# Mutating a minibinder against ComEA

The target is the competence protein ComEA from Gammaproteobacteria.

Target sequence: MTQTISWIRTGLLAFALTFVPASLSLAAEGNTATAPVTDKVNINTADAQTMASKLKGIGLKKAEAIVAYRTANGEFKHLEELLLVRGIGQSILEKNQHSISL

Starting minibinder: SSLLEEEARLEKLGEILKKKMYEIGRENGISSSRVEISITFVELILELFLTDPEKAREALRDQIEDMDDDPDMKAIREFYKEVLDILSQ

All structures and binding effects described here are computed predictions, and none has been measured.

## Around the target's L84, R86 and Q90

The first mutant carries E58K, in binder helix 3, and is expected to be a stronger binder than the starting design. E58 forms a salt bridge with target R86, whereas the lysine has no lasting partner on the target. Meanwhile, binder E65 picks up a salt bridge to R86, D62 makes a backbone hydrogen bond with it, and Q63 meets target G89. The benefit may therefore come from this rearrangement around the arginine. This mutant becomes the parent, the design on which further mutations are made.

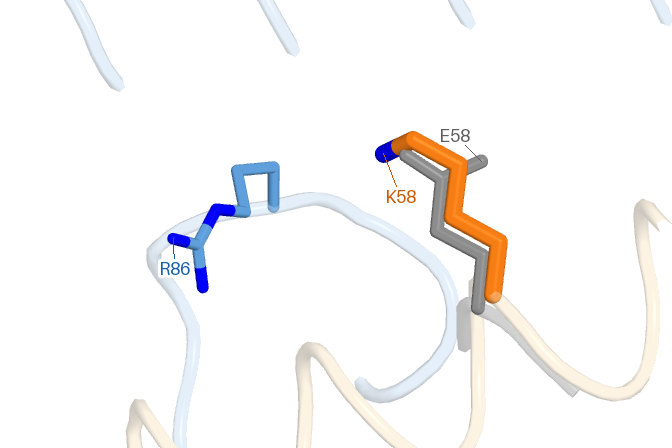
E58K beside target R86, with the old side chain in gray, the new one in orange and the target in blue. In every panel, a dashed line is a polar contact in that particular model; the text goes by what most predictions agree on, which may be fewer bonds.

I45T, in helix 2, is expected to hurt badly. Isoleucine and threonine both only graze target L84, so the direct contacts say little about why. Elsewhere, binder D62 loses its backbone bond to R86, D66 leaves target G87, and K58 comes close to the like-charged R86. Perhaps the larger, nonpolar isoleucine supports the binder's own packing.

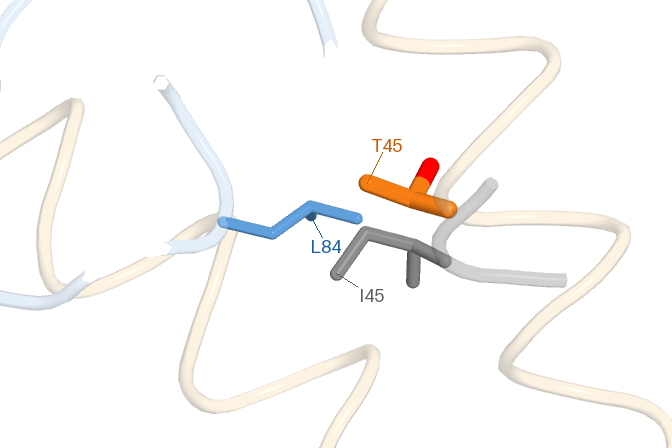
I45T and target L84.

With M73Y, in a binder loop, predicted affinity is higher. The methionine rests against target Q90 alone, while the tyrosine also covers S91 and E94 and hydrogen-bonds to E94. A broad ring tipped with a hydroxyl seems well suited to this polar helix surface, even though binder R34 gives up a backbone hydrogen bond to Q90. Y73 joins K58 in the parent.

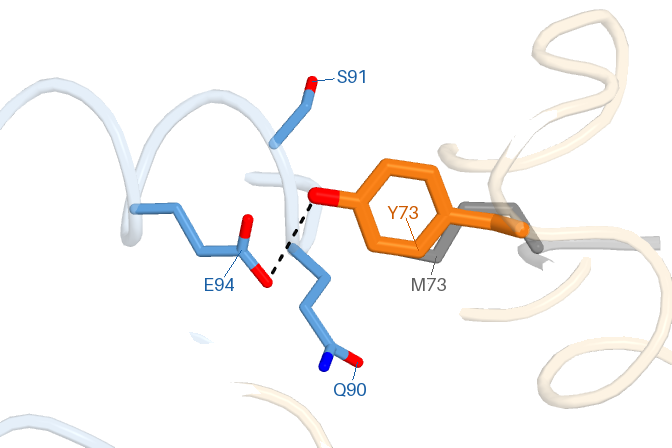
M73Y with target Q90, S91 and E94.

I37E, in helix 2, is predicted to be very harmful. The isoleucine lies against target E80 and Q90. Glutamate still touches E80 and hydrogen-bonds to Q90, but it brings a negative charge close to target E94, and binder R34 stops packing against that residue. Repulsion and the cost of stripping water from a carboxylate probably outweigh the new bond.

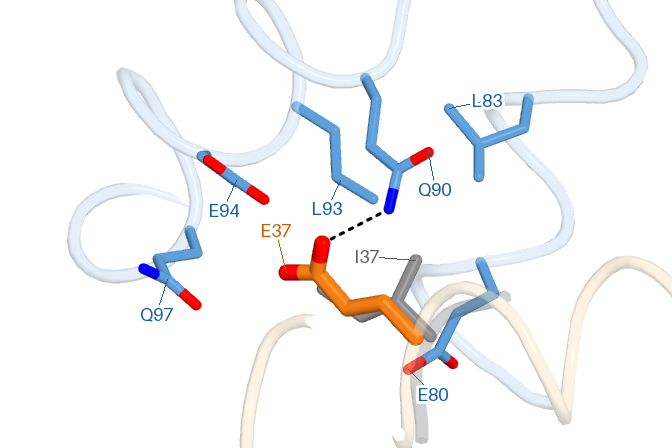
I37E among target E80, L83, Q90, L93, E94 and Q97.

D62W, in helix 3, is expected to help. The aspartate touches target R86 and makes a backbone hydrogen bond with it; the tryptophan loses that bond but spreads over both V85 and R86. An indole ring offers a large, flat surface to a valine and to the long arm of an arginine, which may explain the gain. Binder S33 also gains a hydrogen bond to target Q97, and M67 reaches Q90. Against this, binder E65 and D66 lose their salt bridges to R86, and K55 its hydrogen bond to target N73. W62 is carried forward with K58 and Y73.

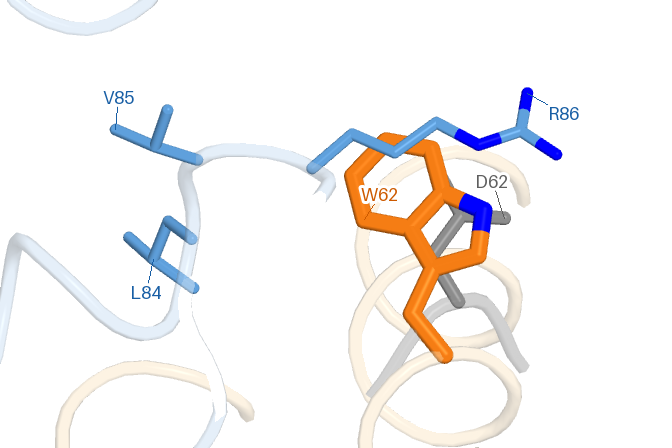
D62W beside target L84, V85 and R86.

## Along the binder's helices

S32A, in helix 2, is predicted to be harmless, though no improvement. Neither side chain stays in contact with the target, so the hydroxyl appears dispensable. Binder L46 loses touch with target W7 at no evident cost, and the parent stays as it is.

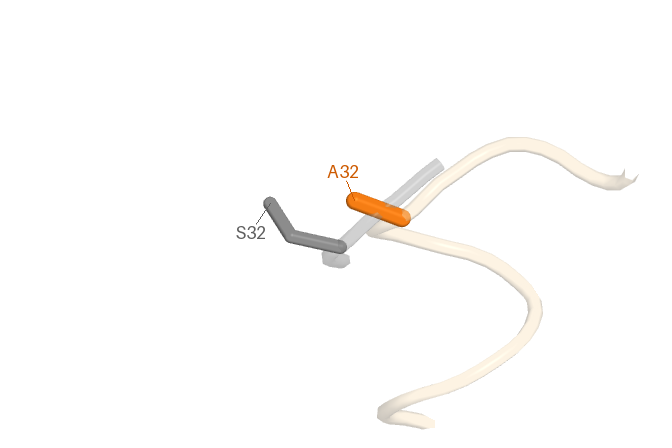
S32A, with no target residue near enough to be drawn.

I37M leaves predicted affinity about where it was. Methionine keeps the isoleucine's contacts with target E80 and Q90 and extends to L93 and E94, while binder S33 loses its bond to Q97. The site apparently accepts another sizeable nonpolar side chain without rewarding the extra reach. The parent keeps I37.

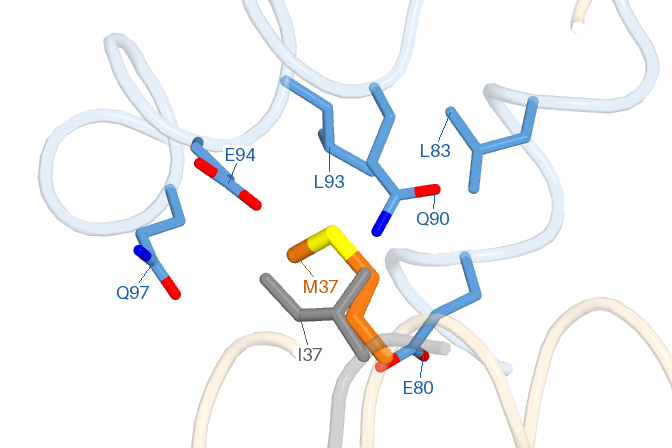
I37M with target E80, L83, Q90, L93, E94 and Q97.

The Q63N mutant, altered in helix 3, is expected to be a weaker binder. The glutamine sits against target L83 and hydrogen-bonds to the backbone of L83, I88 and Q90. Asparagine has the same amide on an arm one carbon shorter and keeps only the bond to L83; binder M67 also loses Q90. Backbone groups have little freedom to move toward a partner, so glutamine's length probably matters.

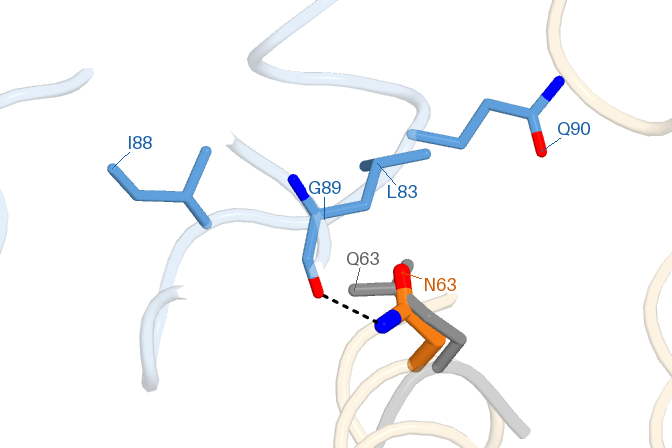
Q63N beside target L83, I88, G89 and Q90.

E7V, in helix 1, is expected neither to help nor to hurt. The glutamate merely brushes target Q3, whereas the valine settles against I8. Binder E11 also gains contact with I8, but E47 loses it. This looks like an even exchange of contacts, and the mutation is not kept.

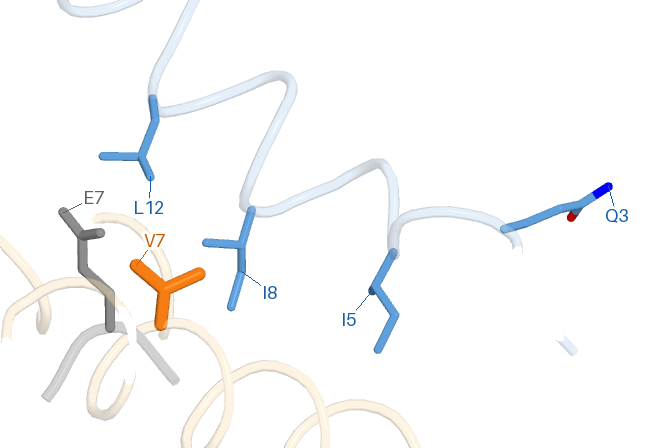
E7V near target Q3, I5, I8 and L12.

For I37K, predicted affinity is much lower. Lysine keeps the contact with target E80, trades Q90 for L93 and hydrogen-bonds to Q97. The binder shifts on the target, and its S33, E47 and M67 lose their respective contacts with Q97, I8 and Q90. Despite the nearby target glutamates, no salt bridge to the lysine appears. Taken with I37E, this suggests that the site tolerates neither sign of charge.

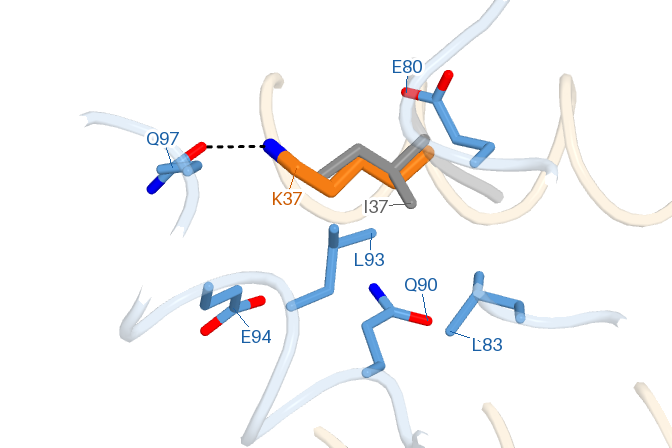
I37K among target E80, L83, Q90, L93, E94 and Q97.

L50Y, in helix 2, makes little difference to predicted affinity. The leucine touches target I5, while the tyrosine finds no consistent contact. The links from binder S33 to Q97 and from L46 to W7 also disappear, so these contacts seem to contribute little. L50 remains in the parent.

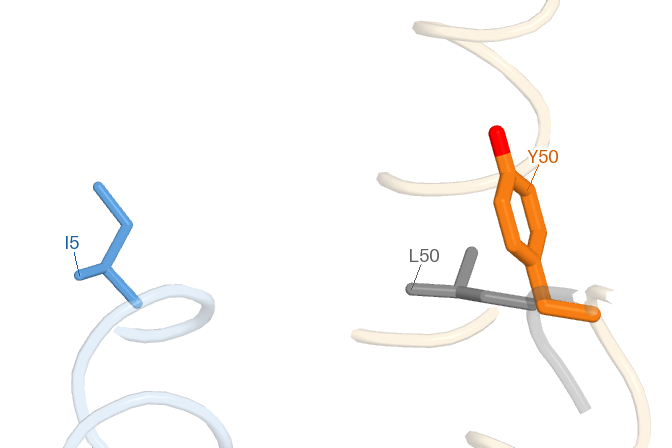
L50Y and target I5.

## Facing the target's E80 and L83

T40I, in helix 2, is expected to hurt. Both side chains lie against target E80, but isoleucine replaces the hydroxyl with more hydrocarbon, plausibly a poorer neighbor for a carboxylate. The binder also moves: its I37 and I45 gain contacts with target E94 and L84, while L46 and E47 come away from W7 and I8.

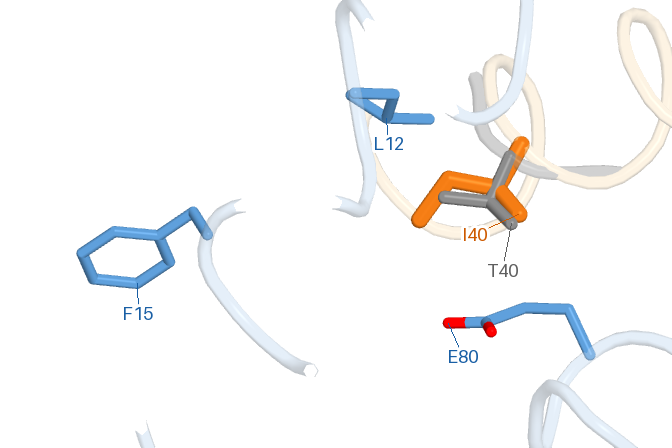
T40I with target L12, F15 and E80.

T40N is predicted to be harmless. Asparagine preserves the contact with target E80 and adds a hydrogen bond to it, while binder F41 loses contact with L84. A small, neutral, polar side chain seems to suit this spot, but the new bond brings no net predicted gain, and the parent keeps T40.

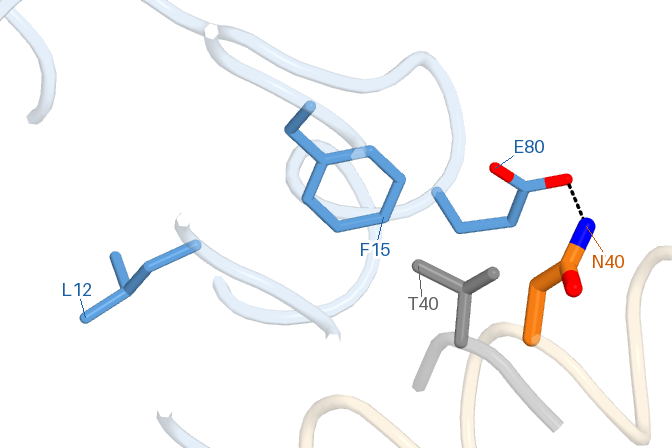
T40N with target L12, F15 and E80.

Q63Y is expected to make a far weaker binder. Tyrosine lies against target L83 and Q90 and hydrogen-bonds to Q90, but it does not reproduce glutamine's bonds to the backbone of L83 and I88. The binder repositions, with its E11 and L46 both leaving target W7. Together with Q63N, this points to a site that needs an amide at just the right distance.

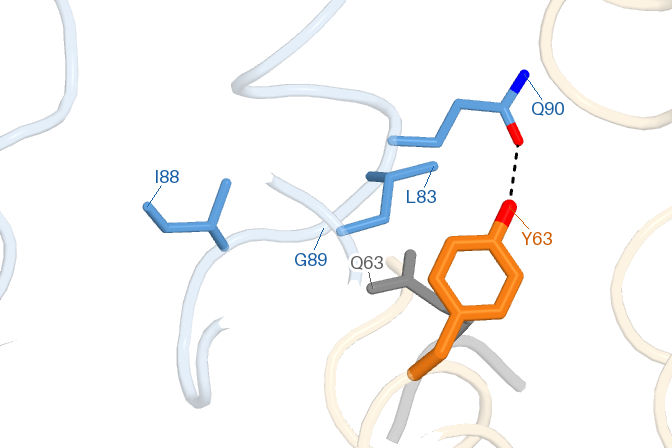
Q63Y beside target L83, I88, G89 and Q90.

Predicted affinity is lower with I37T. Threonine still touches target Q90 but no longer reaches E80, and the binder's contacts from E11 and L46 to W7 and from S33 to Q97 are lost. Being smaller and more polar, it probably fills the space less well than isoleucine or methionine.

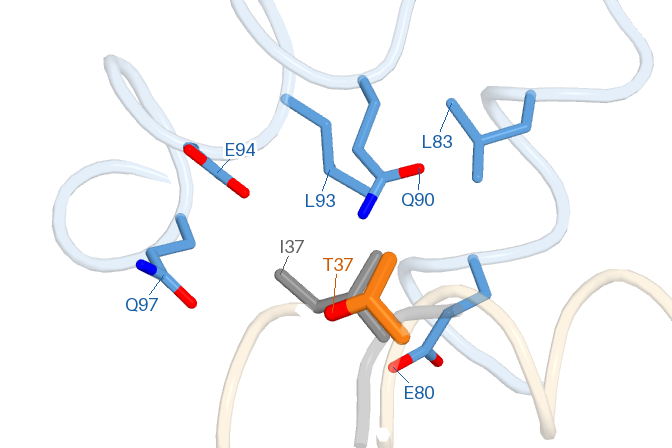
I37T with target E80, L83, Q90, L93, E94 and Q97.

T40E is predicted to be severely harmful. Like threonine, the glutamate touches target E80, but it now sets one negative charge beside another, and repulsion is the likely cause. Binder L46 and E47 lose target W7 and I8, and new contacts such as a hydrogen bond from binder D68 to S91 do not compensate.

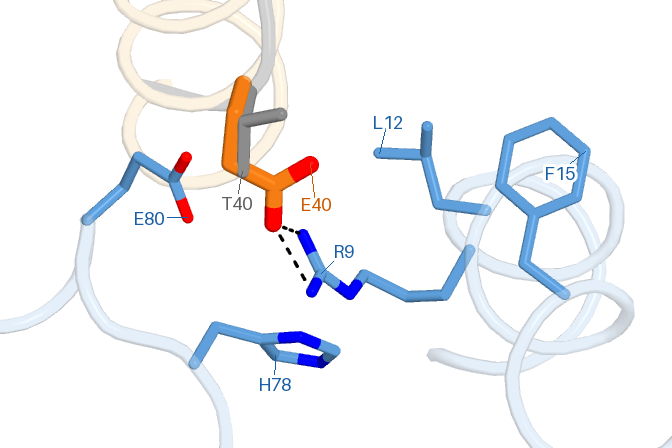
T40E near target R9, L12, F15, H78 and E80.

## What ComEA wants from a binder

The best design combines E58K, M73Y and D62W. It is expected to be a much stronger binder than the starting design, and its interface is predicted with confidence.

Final sequence: SSLLEEEARLEKLGEILKKKMYEIGRENGISSSRVEISITFVELILELFLTDPEKARKALRWQIEDMDDDPDYKAIREFYKEVLDILSQ

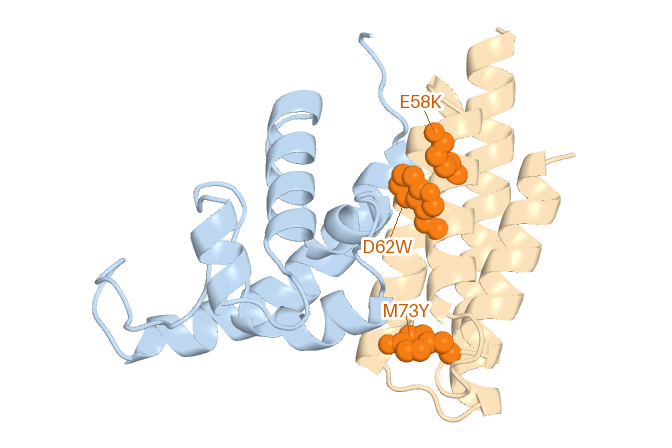
The final complex, with the target in pale blue, the binder in pale orange and the side chains that differ from the start as orange spheres.

The predictions favor aromatic side chains at two binder positions: tryptophan at 62, over target V85 and R86, and tyrosine at 73, across Q90, S91 and E94. They favor glutamine at 63 to engage the target backbone at L83, I88 and Q90, and lysine over glutamate at 58, although that benefit seems indirect.

Along binder helix 2, the predictions favor a sizeable nonpolar residue at 37, either isoleucine or methionine, and a small, neutral, polar one at 40, either threonine or asparagine. Isoleucine is preferred to threonine at 45 despite its slight contact. Binder R34, F41 and L44 also meet the target, at E94, L83/L84 and E80/E81 respectively, but their preferences are untested. Positions 7, 32 and 50 each tolerate the substitution tried.

The changes predicted to be most worth avoiding are a charge of either sign at binder position 37, an acid at 40 beside target E80, threonine at 45 and a bulky ring at 63.